Scientist: The target is a bacterial DUF3892 domain-containing protein: MADVQVTCINKPHRDSKHESITHLGGTTWRWPRQDVVDSINAKTNTFYTLVDGKRANVGVVDGPNGQYLRTYADGVWNDNLLALPECSA

The starting nanobody, numbered sequentially like the target, is: EVQLQESGGGLVQAGGSLRLSCAASGRTSSIIIVGWFRQAPGKEREFVAEISWKTGSTYYADSVKGRFTISRDNAKNTVYLQMNSLKPEDTAVYYCAAEVRRPGEYDYWGQGTQVTVSS

The two are predicted to dock like this:
Amino acid sequence: MADVQVTCINKPHRDSKHESITHLGGTTWRWPRQDVVDSINAKTNTFYTLVDGKRANVGVVDGPNGQYLRTYADGVWNDNLLALPECSA
Amino acid sequence: EVQLQESGGGLVQAGGSLRLSCAASGRTSSIIIVGWFRQAPGKEREFVAEISWKTGSTYYADSVKGRFTISRDNAKNTVYLQMNSLKPEDTAVYYCAAEVRRPGEYDYWGQGTQVTVSS
């Protein structure tokens, strides 16, 4: 099990919400959202963000339109994923 | 364990096309990403394209975007790389590889197939 830093996301529009994140990635990797969800649910990897040196974990949220991803720290959800830049090669 | 076998390489004139195949066997349900890489003599291996095994999402290196297309056939456990508008600079050994556990770590590799583009 690896603890993987997420440094970028892809979404269709700058105003897109968490449910519209299509990919998560880092310097050398980029996974579709569903593969990240599946990995978290299967406990094969953990994922996190570092924003201003502060760690927040990526978790799966059950929404009205299906599962999506958000970050949380100390039991509180936050929006660190939406603050990340777009993934580039 | 996952086994990968490439095929479809060969000699082609510049401007031509080839389709490479990557046949997966073994524990194929564990595959998350299949990627194509290439290595020319005296150069480092470079990323070409990748596809998500389950969802079909794709990503391409800038050097091949618009010319190469990666696809999959779920019934055959096979990933394809359609290479159009080939250039001599595309000459390399092409490898397919699979991520099964950790993001960014390709655990299984094929043997490679030679693609040679003549001017």

Colleague: All structures and binding effects here are computed predictions, not experimental measurements.

Scientist: What does mutating the nanobody's proline 103 to valine do?

Colleague: Pro103, in CDR3, nestles against the target's Val4, Trp29, Trp31 and Phe47. With valine, predicted affinity is lower than for the starting design, which stays. No reliable binding pose emerges. Valine is also hydrophobic, so the difference may lie in how proline's ring fits this aromatic patch or stiffens the loop.

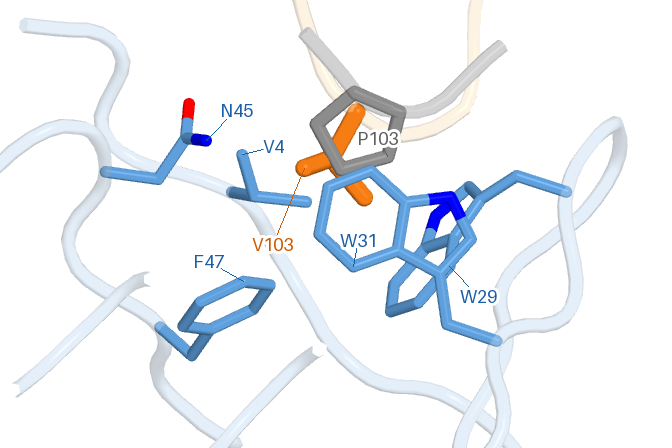
Proline 103 to valine, with the old side chain gray, the new one orange, and target residues Val4, Trp29, Trp31, Asn45 and Phe47 blue. Here and below, any dashes link polar atoms that lie close in one sampled model; the discussion ignores those that don't recur across predictions.

Scientist: And lysine 54 to threonine, in CDR2?

Colleague: Lys54 forms a salt bridge with Asp38 on a target helix. Predicted affinity is lower after this mutation. The variant's placement is uncertain, but a short, neutral threonine presumably cannot replace that charge pairing.

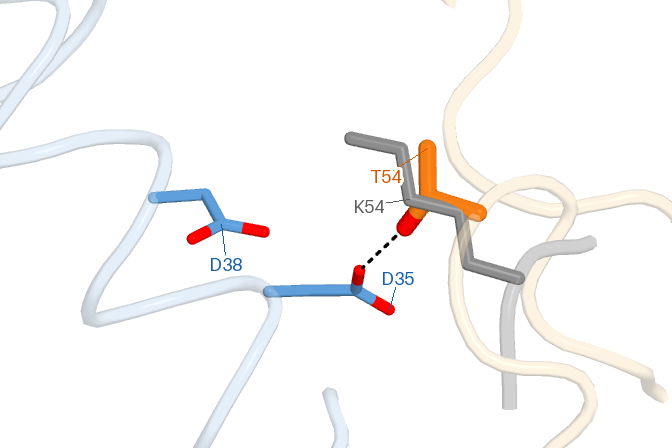
Lysine 54 to threonine, with target Asp35 and Asp38.

Scientist: How about glutamate 99 to alanine?

Colleague: Glu99, in CDR3, hydrogen-bonds to the target's Trp31. The alanine design has lower predicted affinity. It yields no trustworthy pose, though the likely cost is that a methyl group cannot accept a hydrogen bond from the tryptophan.

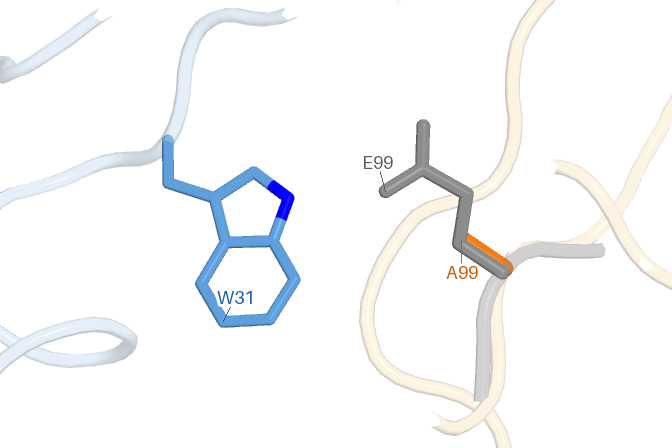
Glutamate 99 to alanine, with target Trp31.

Scientist: What happens with tyrosine 59 to arginine?

Colleague: Tyr59, in CDR2, lies against the target's Arg30 and Ala89 and hydrogen-bonds to the Ala89 backbone. Predicted affinity is higher with arginine, making this the best design so far. Arg59 only grazes the target's Thr28, Arg30, Ser88 and Ala89, but the nanobody's neighboring Thr58 gains a backbone hydrogen bond to Arg30. The benefit may come from how this stretch settles against the target strand, more than from the arginine's own contacts.

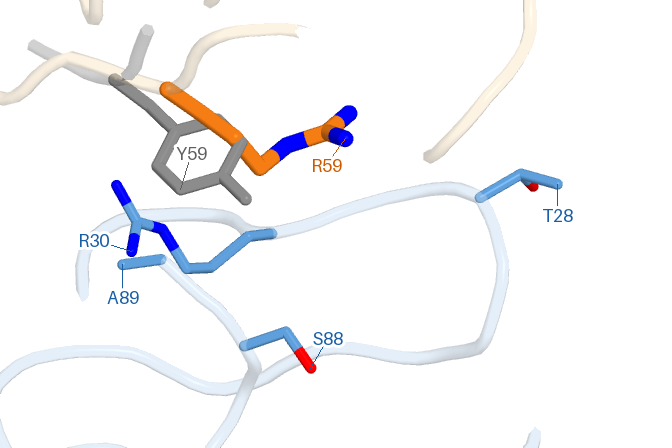
Tyrosine 59 to arginine, with target Thr28, Arg30, Ser88 and Ala89.

Scientist: Keeping Arg59, what about serine 57 to isoleucine?

Colleague: In that design, Ser57 of CDR2 makes a hydrogen bond to the target's His23. Isoleucine gives lower predicted affinity, and its contacts cannot be assigned with confidence. Replacing a small hydroxyl-bearing side chain with branched hydrocarbon probably costs the histidine its partner.

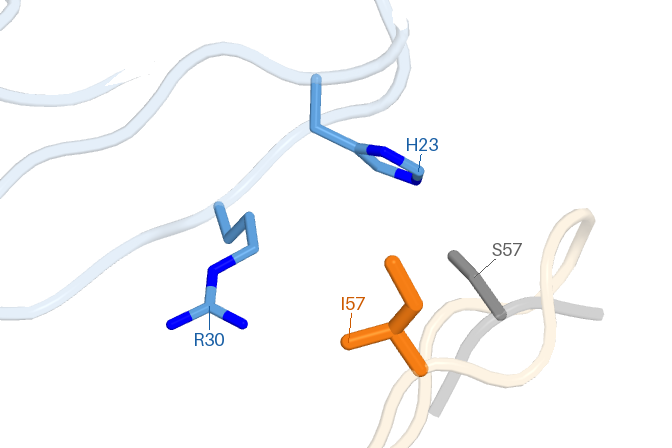
Serine 57 to isoleucine, with target His23 and Arg30.

Scientist: And glutamate 50 to valine?

Colleague: Glu50, also in CDR2, just brushes the target's Arg30. Predicted affinity is far lower with valine, and no dependable pose is found. So slight a contact hardly explains the loss. Perhaps the negative charge offsets the target's Arg30 and the nanobody's Arg59, or the glutamate supports the loop's shape.

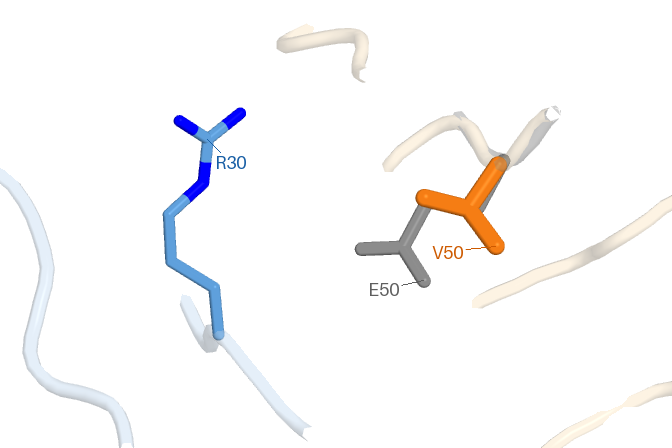
Glutamate 50 to valine, laid onto the earlier design's pose, with target Arg30.

Scientist: What does serine 52 to isoleucine do?

Colleague: Ser52, in CDR2, rests against the target's Pro32. This design's predicted affinity is far lower than that of the best design so far. How it would dock is unclear, but I suspect isoleucine is too bulky for the space beside the proline.

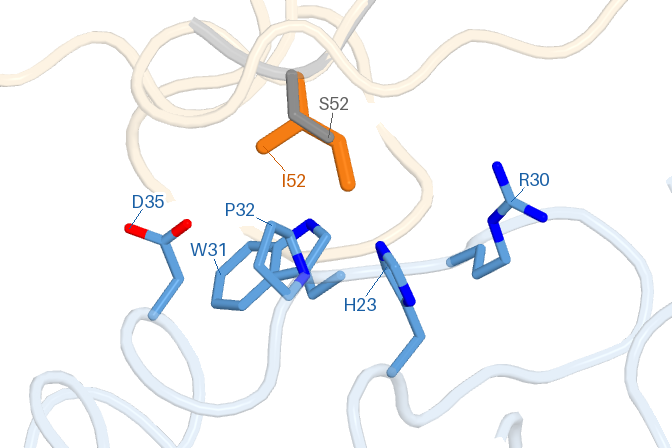
Serine 52 to isoleucine, laid onto the earlier design's pose, with target His23, Arg30, Trp31, Pro32 and Asp35.

Scientist: Back in CDR3, how does arginine 101 to proline fare?

Colleague: Arg101 uses its backbone to hydrogen-bond to the target's Asn45. Proline leaves predicted affinity far lower, with no convincing bound arrangement. It lacks a backbone NH and restricts the chain's angles, so it could remove that bond or distort the loop.

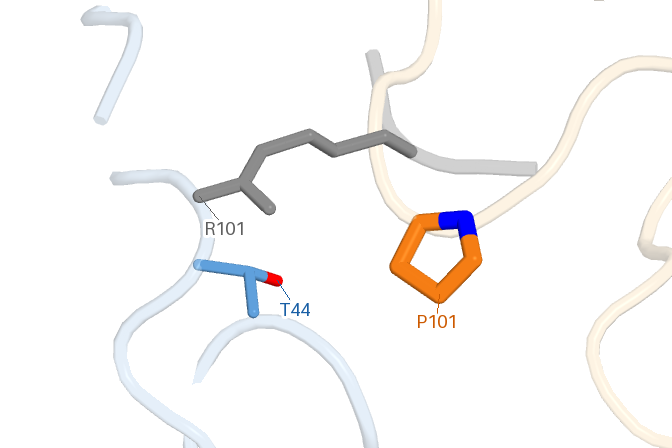
Arginine 101 to proline, laid onto the earlier design's pose, with target Thr44.

Scientist: And next door, arginine 102 to threonine?

Colleague: Arg102 leans on the target's Ala2. Here predicted affinity is higher, so Thr102 joins Arg59 in the best design so far. The threonine makes only glancing contact with the target's Ala2, Trp31 and Asn45, which doesn't explain the gain. A shorter, less flexible side chain may simply be easier to accommodate.

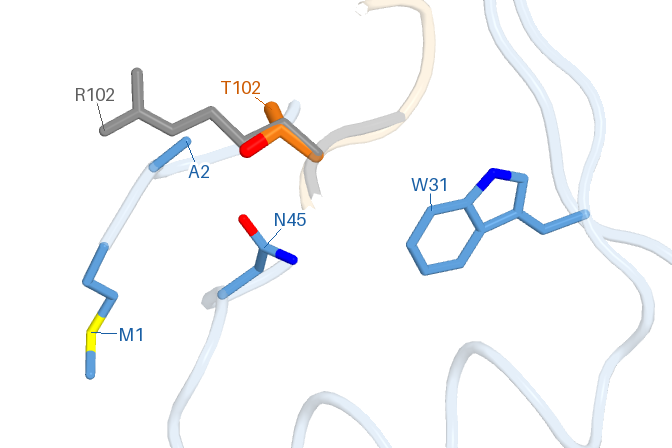
Arginine 102 to threonine, with target Met1, Ala2, Trp31 and Asn45.

Scientist: On that background, what about proline 103 to phenylalanine?

Colleague: Pro103 still sits among the target's Val4, Trp29, Trp31 and Phe47. With phenylalanine, predicted affinity is far lower, and the complex cannot be modelled confidently. An aromatic ring suits those neighbors chemically, but it probably needs more room than they leave, and it gives up proline's backbone constraint.

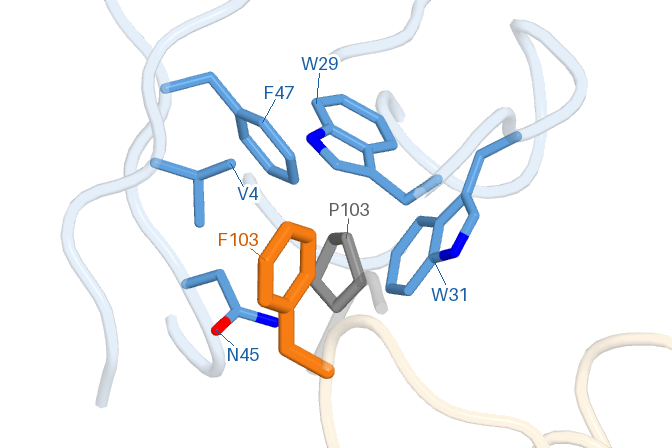
Proline 103 to phenylalanine, with target Val4, Trp29, Trp31, Asn45 and Phe47.

Scientist: What does serine 52 to isoleucine do now that Thr102 is present?

Colleague: The serine still contacts the target's Pro32. Predicted affinity is lower than for the best design so far. This time there is a pose to inspect, and Ile52 keeps the Pro32 contact. Elsewhere, the nanobody's Ile33 loses its packing against Trp31, its Lys54 loses the salt bridge to Asp38, and its Ser57 switches hydrogen-bond partner from His23 to Arg30. The extra bulk seems to displace the surrounding interface.

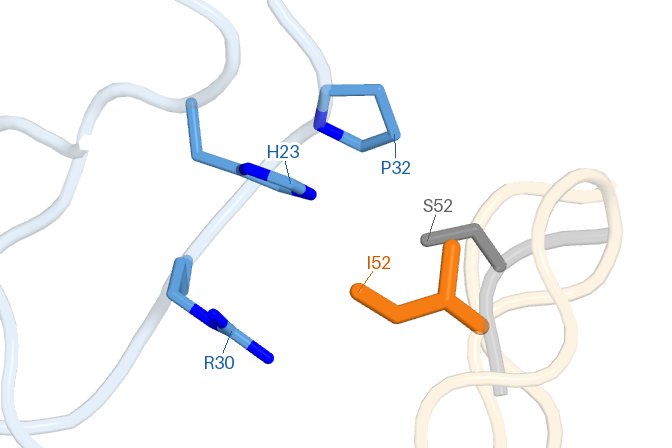
Serine 52 to isoleucine, with target His23, Arg30 and Pro32.

Scientist: How about arginine 59 to leucine?

Colleague: Arg59 now lies against the target's Arg30, putting two positive charges close together. Predicted affinity comes out lower with leucine, so arginine stays. Leu59 keeps the packing and removes the like-charge pairing, so these contacts don't account for the result. Arginine may offer something else, perhaps an interaction with the nanobody's own Glu50.

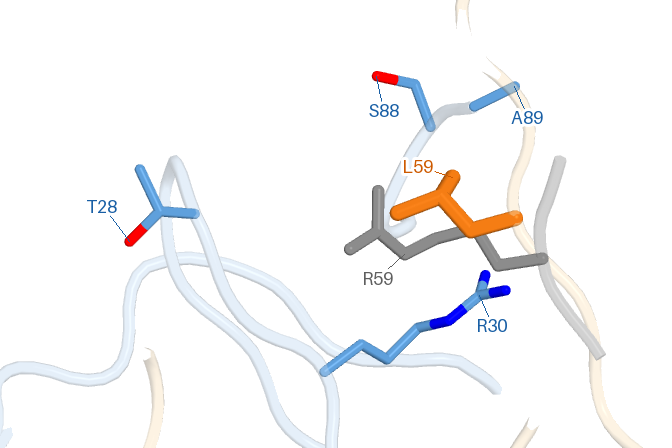
Arginine 59 to leucine, with target Thr28, Arg30, Ser88 and Ala89.

Scientist: And proline 103 to tryptophan?

Colleague: This replaces the ring that meets the target's Val4, Trp29, Trp31 and Phe47 with the largest side chain. Predicted affinity is far lower, and the binding geometry is unresolved. Valine, phenylalanine and tryptophan all fall short, suggesting that proline's shape and rigidity matter beyond hydrophobicity.

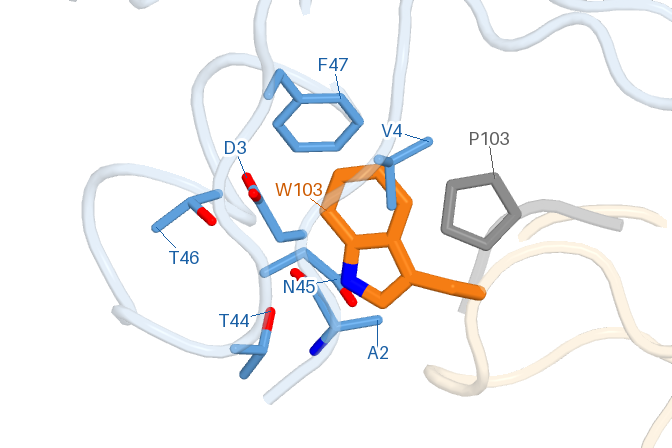
Proline 103 to tryptophan, laid onto the earlier design's pose, with target residues including Val4, Asn45 and Phe47.

Scientist: What about serine 52 to alanine?

Colleague: That removes the hydroxyl from the residue beside the target's Pro32. The result is higher predicted affinity, and Ala52 is carried forward with Arg59 and Thr102. Alanine still touches Pro32, while the nanobody's Lys54 gives up its salt bridge with Asp38. A small nonpolar group plausibly suits the proline ring without isoleucine's crowding.

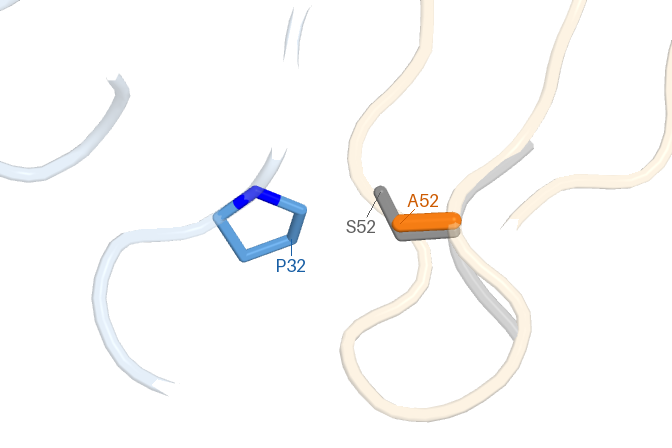
Serine 52 to alanine, with target Pro32.

Scientist: What happens with arginine 101 to lysine?

Colleague: Arg101 here rests on the target's Thr44, besides making its backbone hydrogen bond to Asn45. Predicted affinity is essentially unchanged, and the best design so far keeps arginine. Lysine preserves the backbone bond but loses the Thr44 packing. Together with the proline result, this suggests the backbone matters more here than that side-chain contact.

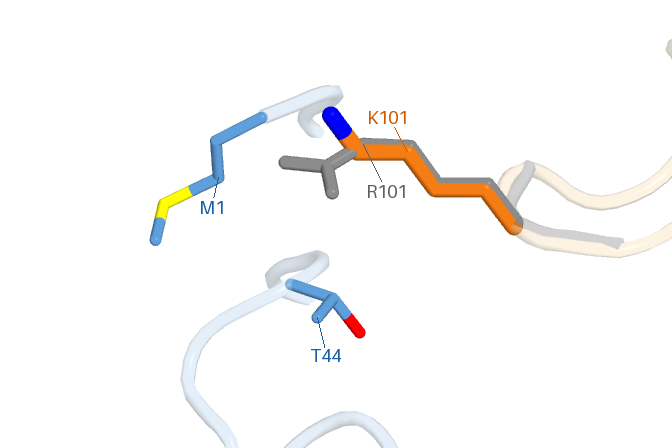
Arginine 101 to lysine, with target Met1 and Thr44.

Scientist: And lysine 54 to glutamine?

Colleague: In the best design so far, Lys54 forms its salt bridge with the target's Asp35. Glutamine makes predicted affinity far lower. It finds no stable contact on the target, and the nanobody shifts position. As with threonine, losing the positive charge probably removes an anchor to the helix's aspartates.

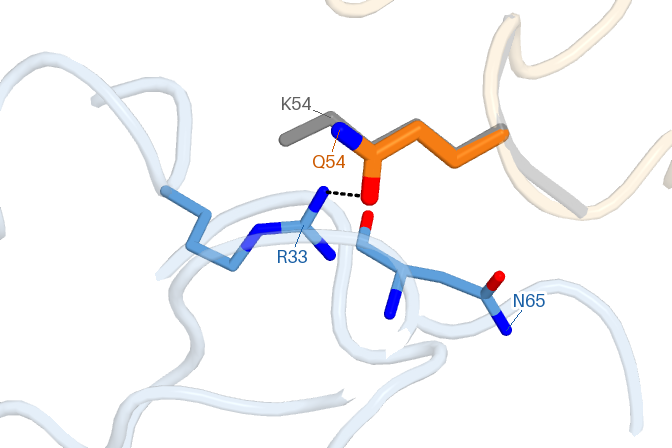
Lysine 54 to glutamine, with the old binder laid onto the new pose and target Arg33 and Asn65 drawn.

Scientist: Which design is best overall?

Colleague: The one combining serine 52 to alanine, tyrosine 59 to arginine and arginine 102 to threonine. Its predicted affinity is far higher than the starting design's, and its interface is modelled with confidence. Its sequence is: EVQLQESGGGLVQAGGSLRLSCAASGRTSSIIIVGWFRQAPGKEREFVAEIAWKTGSTRYADSVKGRFTISRDNAKNTVYLQMNSLKPEDTAVYYCAAEVRTPGEYDYWGQGTQVTVSS

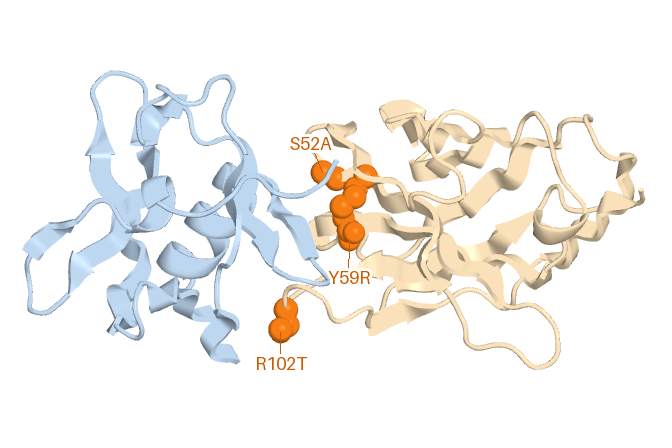
The whole final complex, with the target pale blue, the nanobody pale orange, and side chains that differ from the start as orange spheres.

Scientist: So what does this target want from a binder?

Colleague: In CDR3, the predictions favor proline at 103 against the target's Val4, Trp29, Trp31 and Phe47, and glutamate at 99 to hydrogen-bond to Trp31. The hydrophobic Ile32 and Ile33 of CDR1 also cover that tryptophan, though neither is varied. Arginine or lysine serves at 101, keeping the backbone bond to the target's Asn45, and threonine is preferred to arginine at 102.

In CDR2, they favor a small residue at 52 beside the target's Pro32, a positive charge at 54 for its Asp35 or Asp38, and a small polar residue at 57 for its His23. Glutamate at 50 and arginine at 59 are preferred near the target's Arg30, for less clear reasons. They disfavor bulk at 52 or 103, even valine in place of Pro103, proline at 101, a neutral residue at 54, and nonpolar replacements at 50, 57, 59 or 99.